Substitutions in an antibody Fv against a LuxR family regulator

The target was a LuxR family transcriptional regulator from Bacillota, possibly a single domain of the full protein. Its modeled binding site lay almost entirely on helices.

Target sequence: MPSGAAPVPFSLPPGVAEKLTPREREVLELMLEWLDDAEIAKRLYISIGTAKTHRWNIYRKLGVSNLRELLAKLGR

Starting antibody Fv: VH: QVQLQQWGAGLLKPSETLSLTCAVYGVSISDTFWEWIRQPPGKGLEWIGEIYHDGTTMYNPSLKSRVTISVDTSKNQFSLKLSSVTAADTAVYYCARESADSSTSIFVFIDIWGQGTMVTVSS VL: DIQMTQSPSSLSASVGDRVTITCRASQSIDDLLNWYQQKPGKAPKLLIYAASKLQSGVPSRFSGSGSGTDFTLTISSLQPEDFATYYCQQNLEAPVTFGQGTKLEIK

The two are predicted to dock like this:
């Protein structure tokens, strides 16, 4: 979400939520807050490589190649 | 033990459609990605694409316009179609399973492969 | 796309030699690199994942190192069964890409 707005409660279309692990859902939430992989890694106390792996798995499970496509798929 | 068996026609003429099937034994197709990878004779490996059990796919952009990967969970099988083949598509085609490391389930790799199918496109 | 470049393309070595094969990524892939071994007529076999982690059942003479763009596979004392072609593979993003291979031949 853009800065200056209250966070919108995180919700996913039913078909999307079912594909993601709990950790992937946490990573997705941070991606939607515009955090990059280093910031996600710091927030979740994981390596940058692990954060990138979660991002890639999210993209693959949702059939998208980048954040722009992901946002479009989520109606954002 | 997980095992992959693949089949399909090995000799094609230019412009035909390559069609291969991979059957999965020992585990159901679920909760991981299923791969197609090819290797031209004497050359390296090229990733074709992958499919998740719900039908979600990702394809190599170099092949995307000609590739369809499908899954049939009732038969525990997944398949590859590659249209409009040319001699450049001559290769051994592998189906494969992506797995994750057992300790963390984070790092992924391709560890279970089918036996390979040699596909030759002749003139 | 992330290009993976292996060096050398081929090399000859004797049983007992220490062998080093390198792989370079066109951009940082952190530790998201896998190594595979392929013998003629066979499918590839995973050796190393996450740059340095040894897959179960792989002999301890195999080791991997590196992070970022430069990676190394080392065989500490070459055995007759190690003559094969070796591939690195980046696991950061689609399309998944492999190095062109390094053929290890008997001297």
């Amino acid at each position: 979400m853009p800065s200056g707005a209250a966070p919108v409660p995180f919700s996913l279309p039913p078909g999307v939520a079912e594909k993601l692990t709990p950790r992937e859902r946490e990573v997705l939430e941070l991606m939607l807050e515009w955090l990059d992989d280093a910031e996600i890694a710091k927030r979740l106390y994981i390596s940058i490589g692990t954060a990138k792996t979660h991002r890639w798995n999210i993209y693959r499970k949702l059939g998208v190649s980048n954040l722009r496509e992901l946002l479009a798929k989520l109606g954002r | 033990q997980v095992q992959l068996q693949q089949w399909g026609a090995g000799l094609l003429k230019p412009s035909e459609t390559l069609s291969l099937t991979c059957a999965v034994y020992g585990v159901s197709i679920s909760d991981t990605f299923w791969e197609w990878i090819r290797q031209p004779p004497g050359k390296g490996l090229e990733w074709i694409g992958e499919i998740y059990h719900d039908g979600t796919t990702m394809y190599n952009p170099s092949l995307k316009s000609r590739v369809t990967i499908s899954v049939d969970t009732s038969k525990n099988q997944f398949s590859l179609k590659l249209s409009s083949v040319t001699a450049a598509d001559t290769a051994v085609y592998y189906c494969a399973r992506e797995s994750a490391d057992s300790s963390t389930s984070i790092f992924v790799f391709i560890d279970i492969w089918g036996q390979g199918t040699m596909v030759t496109v002749s003139s | 796309d992330i290009q993976m470049t292996q060096s050398p393309s081929s090399l000859s070595a004797s049983v007992g030699d220490r062998v080093t094969i390198t792989c370079r990524a066109s951009q940082s892939i952190d530790d998201l690199l896998n190594w595979y071994q392929q013998k003629p007529g066979k499918a590839p076999k995973l050796l190393i994942y996450a740059a340095s982690k040894l897959q179960s059942g792989v002999p301890s003479r195999f080791s991997g190192s590196g992070s970022g763009t430069d990676f190394t596979l080392t065989i500490s004392s070459l055995q007759p069964e190690d003559f094969a072609t070796y591939y690195c593979q980046q696991n950061l993003e689609a399309p998944v890409t492999f190095g062109q291979g390094t053929k290890l031949e008997i001297k």

All structures and outcomes were computed, so every effect on binding is a prediction. Binder residues are marked HC for the heavy chain or LC for the light chain, and unmarked residues belong to the target. Numbering is sequential along each chain.

In the starting model, HC Glu50 and HC Glu98 formed salt bridges with Arg60. HC Phe33 lay against Arg60 and Lys61, HC Met58 against Arg60, and HC Tyr52 against Lys61. HC Asp54 and HC Thr56 engaged Lys19, HC Ile106 rested on Thr50 and Thr53, and LC Asp30 and LC Leu92 met Lys52. Each trial modified the best design so far, the incumbent, and was compared with it.

In trial 1, HC I106G appeared to boost predicted binding. This CDR-H3 position gave up its packing against Thr50 and Thr53 and made a backbone hydrogen bond to Asn57. Neighboring HC Phe107 settled onto Gly49, Thr50 and Thr53, while HC Thr56 lost its hydrogen bond to Lys19. Removing the branched side chain probably let the loop fit the helix more closely. The variant became the incumbent.

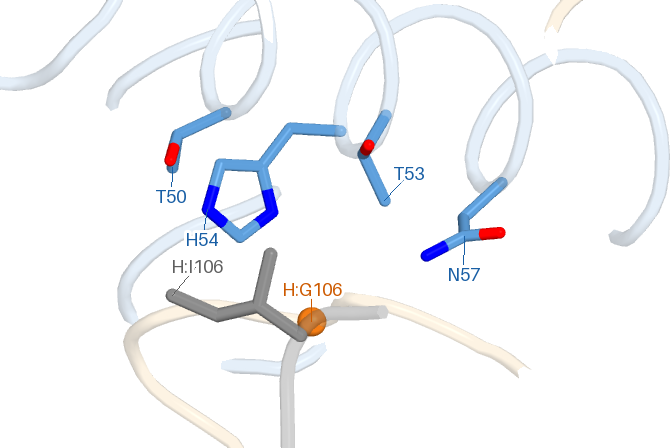
HC I106G with Thr50, Thr53, His54 and Asn57, showing the old side chain in gray, the new residue in orange and target residues in blue. Dashes in these pictures mark polar contacts in a single prediction; a bond that most other predictions lack is treated as absent in the text.

For trial 2, HC S105T, the computed result was essentially unaltered binding. Serine and threonine made the same backbone hydrogen bond from CDR-H3 to His54, an interaction that needs no particular side chain. HC Phe107 lost contact with Thr53 at no evident cost. The incumbent stayed.

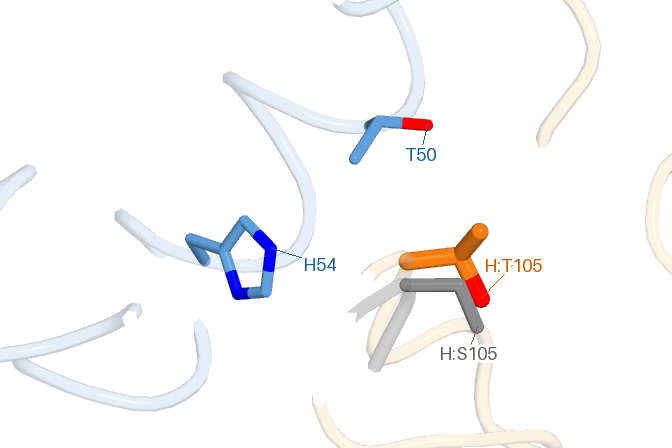
HC S105T with target Thr50 and His54.

With the binder carrying HC E98Q in trial 3, its affinity was predicted to fall. The CDR-H3 glutamate had formed a salt bridge with Arg60, and the variant could not be placed reliably on the target. Glutamine has nearly the same shape but no charge, which suggested that the charge mattered. The glutamate was retained.

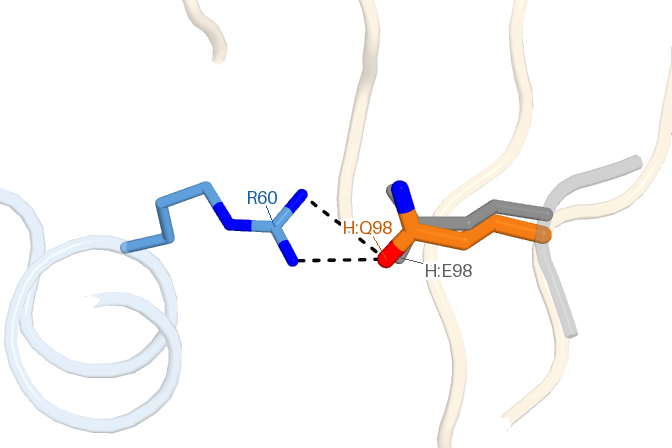
HC E98Q with target Arg60.

In trial 4, the substitutions HC T104D and LC A94L together enhanced predicted affinity. HC Asp104 in CDR-H3 kept the backbone hydrogen bond to His54 and added a salt bridge to Arg23. In CDR-L3, LC Ala94 had touched only Trp56, whereas the longer leucine reached Arg60 too. HC Val108 also gained contact with Trp56, HC Met58 met Gly63, and HC Thr56 recovered its bond to Lys19. Either the new charge pair or the fuller nonpolar packing could have been responsible. Both substitutions were carried forward.

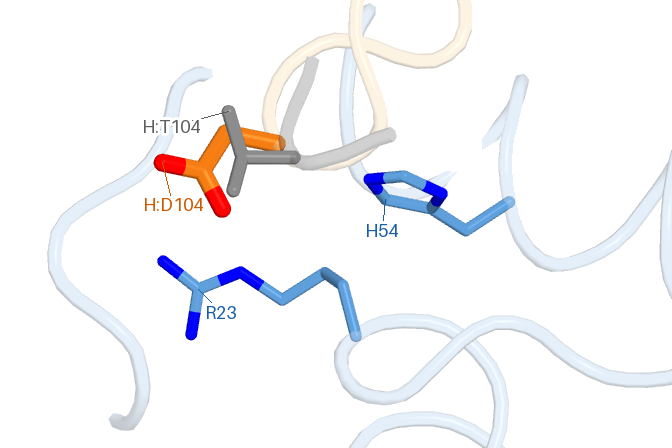
HC T104D with target Arg23 and His54.

Trial 5 combined HC S105D, HC V108I and LC N91F, and its modeled affinity came out behind the incumbent's. HC Val108 in CDR-H3 and LC Asn91 in CDR-L3 had both rested against Trp56, but their larger replacements only grazed it. HC position 105 made marginal contact before and after. The Arg23 salt bridge and the hydrogen bonds to Asn57 and Lys19 disappeared. Crowding around Trp56 was a plausible cause, though no substitution was tested alone. The set was dropped.

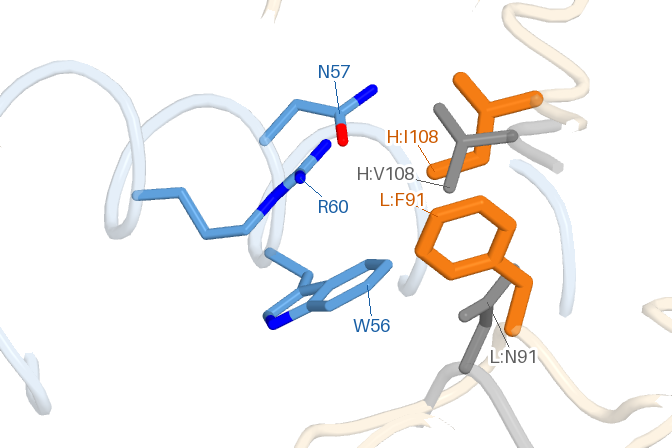
HC V108I and LC N91F with target Trp56, Asn57 and Arg60.

When HC F33Y was made in trial 6, the binder was expected to bind far worse. The CDR-H1 phenylalanine had lain against Arg60 and Lys61, and the tyrosine variant gave no dependable binding geometry. The added hydroxyl may have lacked room or a hydrogen bonding partner. Phenylalanine stayed.

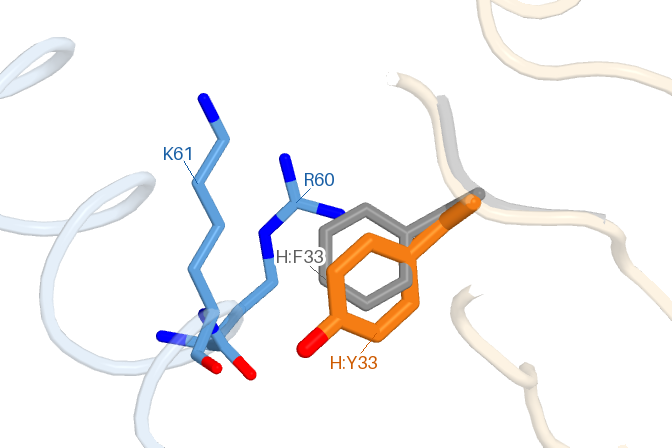
HC F33Y laid onto the earlier design's pose, with target Arg60 and Lys61.

According to the models, HC D54N in trial 7 appeared to compromise binding. The CDR-H2 aspartate had formed a salt bridge with Lys19, which the neutral asparagine scarcely reached, and HC Thr56 lost its hydrogen bond to the same lysine. The charge probably held Lys19 in place for both interactions. The substitution was discarded.

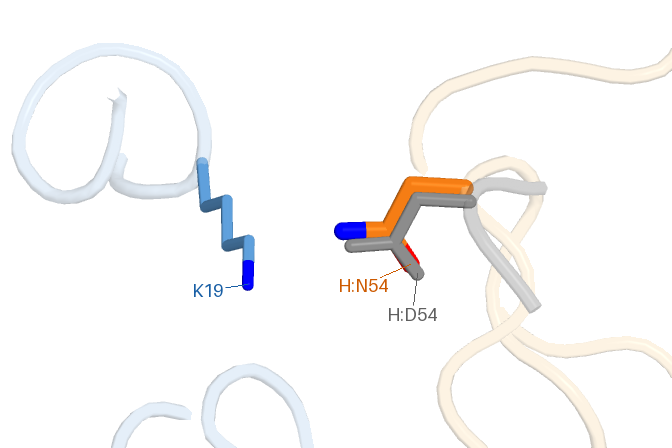
HC D54N with target Lys19.

The calculation for trial 8, HC V108E, gave much weaker binding. Valine had supplied a nonpolar surface for Trp56, and with glutamate the position of the binder became uncertain. Burying a carboxylate beside the indole ring would likely carry a large desolvation cost. The incumbent was unchanged.

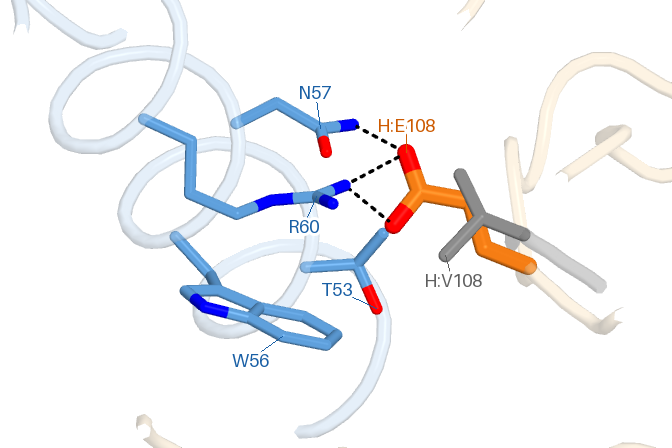
HC V108E with target Thr53, Trp56, Asn57 and Arg60.

Once the binder carried HC E50R in trial 9, its predicted affinity fell sharply. The substitution replaced a CDR-H2 salt bridge partner of Arg60 with another positive charge, and no trustworthy complex emerged. Repulsion, perhaps compounded by bulk, was the likely explanation. Glutamate was kept.

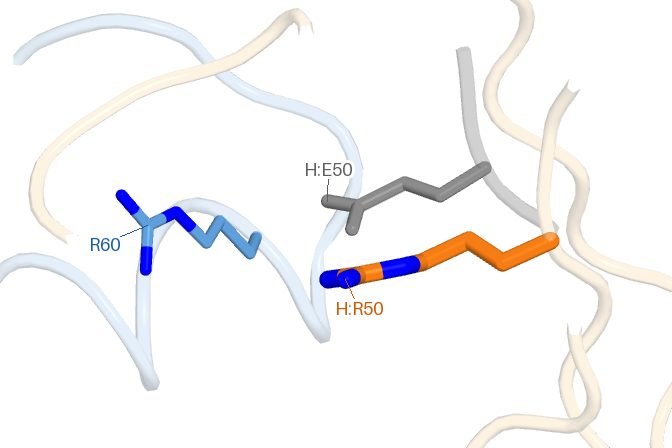
HC E50R with target Arg60.

In trial 10, the LC D31V substitution enhanced computed affinity. Both aspartate and valine at this CDR-L1 position only brushed Gly49. Nearby, LC Leu32 gained packing against Lys52, while LC Asp30 lost its salt bridge to that lysine. The loop may have shifted favorably, but the contacts did not clearly explain the gain. This variant became the incumbent.

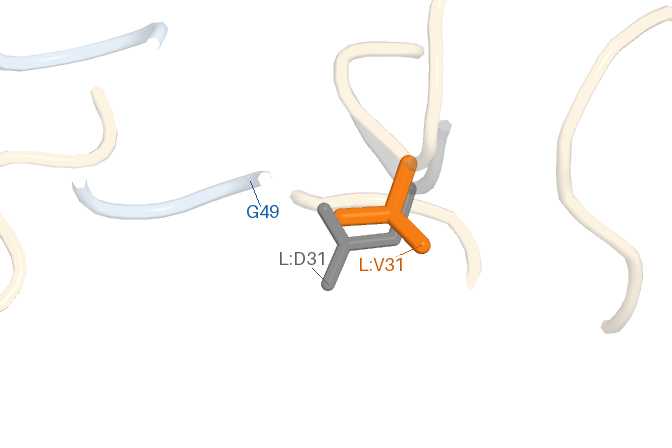
LC D31V with target Gly49.

The predicted affinity of the HC G106T variant in trial 11 came out far behind the incumbent's. Threonine pressed against Thr53 and His54 in place of glycine's backbone bond to Asn57. HC Phe107 left Gly49 and Thr50, and HC Asp104 lost its bond to His54, although LC Glu93 gained contact with Trp56. Threonine and the original isoleucine both branch near the backbone, and both seemed to obstruct the fit that glycine allowed. Glycine stayed.

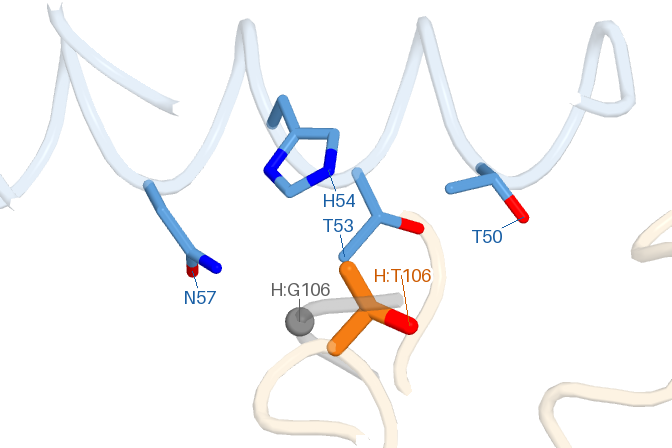
HC G106T with target Thr50, Thr53, His54 and Asn57.

When HC F107G, LC N91S and LC V96T were made in trial 12, the binder was predicted to bind much worse. HC Phe107 had covered Gly49, Thr50 and Thr53, whereas glycine only skimmed Thr53. Both CDR-L3 positions lost their hold on Trp56, and LC Asp30 and LC Leu32 came away from Lys52. New contacts from HC Met58 to Arg60 and LC Glu93 to Trp56 did not compensate. Lost packing probably drove the decline, but each substitution's share was unknown. None was kept.

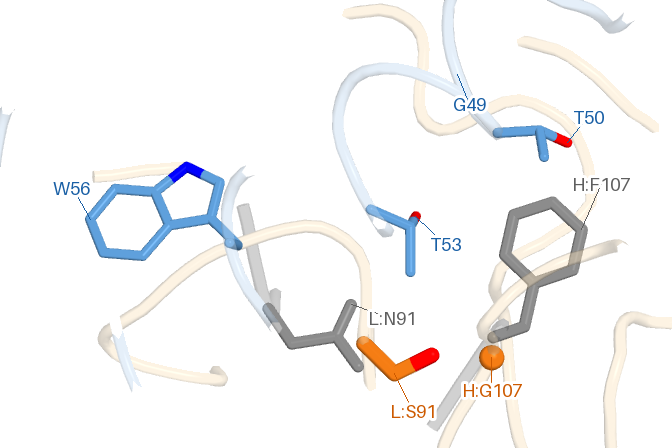
HC F107G and LC N91S with target Gly49, Thr50, Thr53 and Trp56.

In trial 13, HC D104L with LC D30W appeared to compromise modeled binding severely. HC Leu104 preserved the backbone bond to His54. In CDR-L1, LC Trp30 lay against Ile48 and Lys52 where aspartate had met Gly49 and Lys52, and both LC Leu32 and LC Leu92 lost that lysine. The bulky ring may have displaced them, or removing two acids may have weakened attraction to this basic site. The pair was dropped.

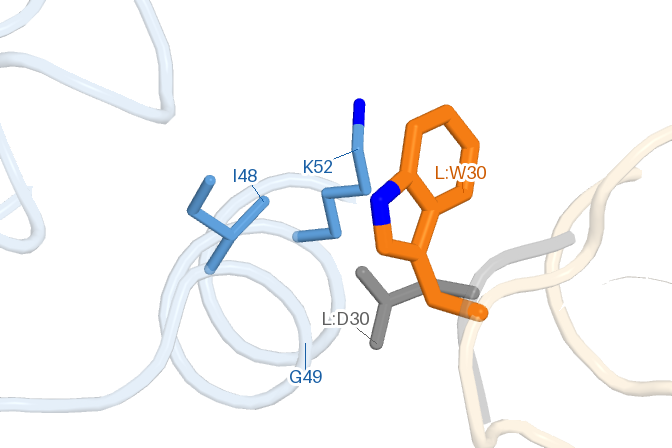
LC D30W with target Ile48, Gly49 and Lys52.

For HC F33E, LC D30Q and LC L32N in trial 14, the computed result was far weaker binding. The binder adopted a different pose, with HC position 33 leaving Arg60 and Lys61 to touch Ile48 and form a salt bridge with Lys52. Both light chain positions left Lys52: LC Gln30 grazed Thr21, and LC Asn32 had no consistent partner. The new salt bridge apparently could not replace the original arrangement. The incumbent stood.

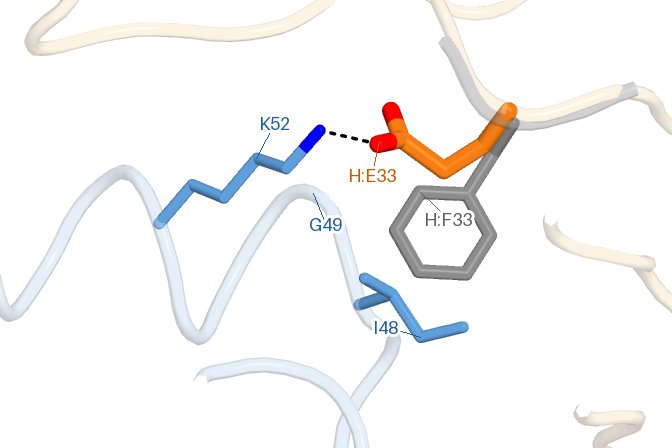
HC F33E with target Ile48, Gly49 and Lys52, with the old binder laid onto the new pose.

With LC L94E in trial 15, the binder's expected affinity fell steeply. Leucine had contacted Trp56 and Arg60, and the glutamate variant had no well-determined placement. Although an acid might seem suited to a nearby arginine, this position apparently favored nonpolar packing, and Arg60 already had two acidic partners. Leucine was retained.

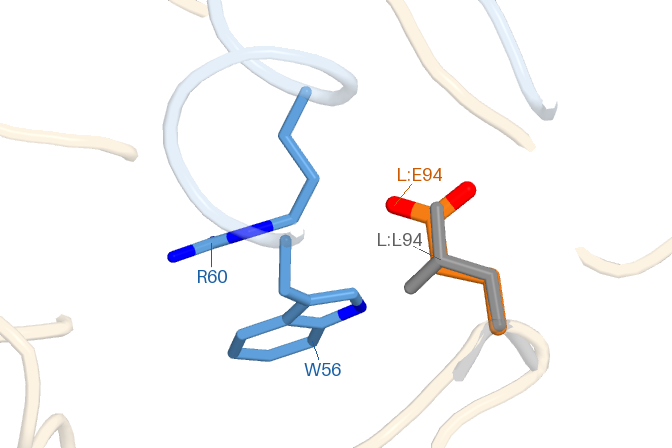
LC L94E laid onto the earlier design's pose, with target Trp56 and Arg60.

In trial 16, the HC E98M substitution greatly reduced predicted affinity. The salt bridge to Arg60 gave way to a glancing contact. HC Phe107 lost Gly49 and Thr50, and LC Asp30 lost Lys52, while LC Glu93 picked up Trp56. Together with the glutamine result, this pointed to a need for negative charge at HC position 98. The substitution was discarded.

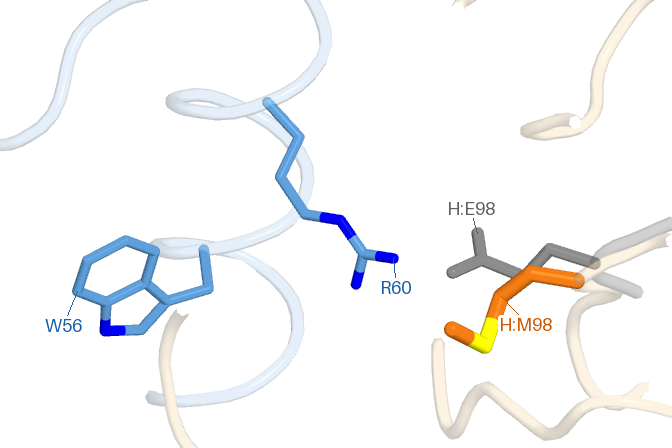
HC E98M with target Trp56 and Arg60.

Trial 17 combined HC Y52L, HC M58N and HC S105D, and its computed affinity came out ahead of the incumbent's. In CDR-H2, HC Leu52 kept the tyrosine's contact with Lys61 but not with Lys19, and HC Asn58 exchanged methionine's contact with Gly63 for a hydrogen bond to the Arg60 backbone. HC Asp105 kept the backbone bond to His54 and added packing against Thr50. These new contacts may have helped, but no single substitution could be credited, and HC S105D had also been in the unfavorable set of trial 5. All three were kept.

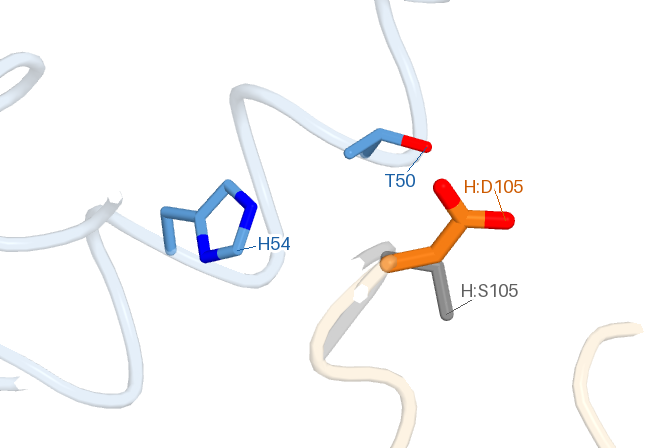
HC S105D with target Thr50 and His54.

The trial 17 variant was the best overall, with predicted binding far better than the start and a confidently modeled interface. It carried HC Y52L, HC M58N, HC T104D, HC S105D, HC I106G, LC D31V and LC A94L.

Final sequence: VH: QVQLQQWGAGLLKPSETLSLTCAVYGVSISDTFWEWIRQPPGKGLEWIGEILHDGTTNYNPSLKSRVTISVDTSKNQFSLKLSSVTAADTAVYYCARESADSSDDGFVFIDIWGQGTMVTVSS VL: DIQMTQSPSSLSASVGDRVTITCRASQSIDVLLNWYQQKPGKAPKLLIYAASKLQSGVPSRFSGSGSGTDFTLTISSLQPEDFATYYCQQNLELPVTFGQGTKLEIK

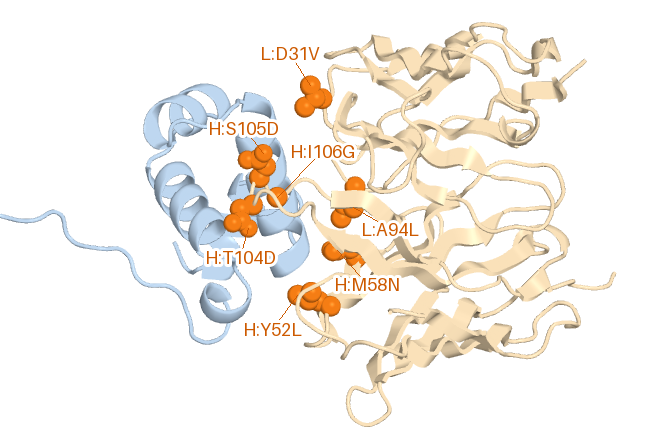
The whole final complex, with the target in pale blue, the binder in pale orange and side chains that differ from the start as orange spheres.

Overall, the predictions favored acids facing the target's basic residues: HC Glu50 and HC Glu98 at Arg60, and HC Asp54, supported by HC Thr56, at Lys19. They favored phenylalanine at HC 33 against Arg60 and Lys61, and glycine at HC 106 beside an HC Phe107 covering Gly49, Thr50 and Thr53. Around Trp56 they preferred uncharged side chains of moderate size, namely HC Val108, LC Asn91, LC Leu94 and LC Val96. Lys52 was met by LC Asp30, LC Leu32 and LC Leu92, with valine preferred to aspartate at nearby LC 31. Support for HC Leu52, HC Asn58 and the aspartates at HC 104 and 105 came only from combined substitutions.

The predictions disfavored neutralizing or reversing the acids at Arg60 and Lys19, placing glutamate at HC 108 or LC 94, adding a hydroxyl to HC Phe33, and putting a branched side chain at HC 106. Less directly, the combined trials argued against enlarging or trimming the final side chains around Trp56, removing the ring of HC Phe107, or adding bulk at LC 30.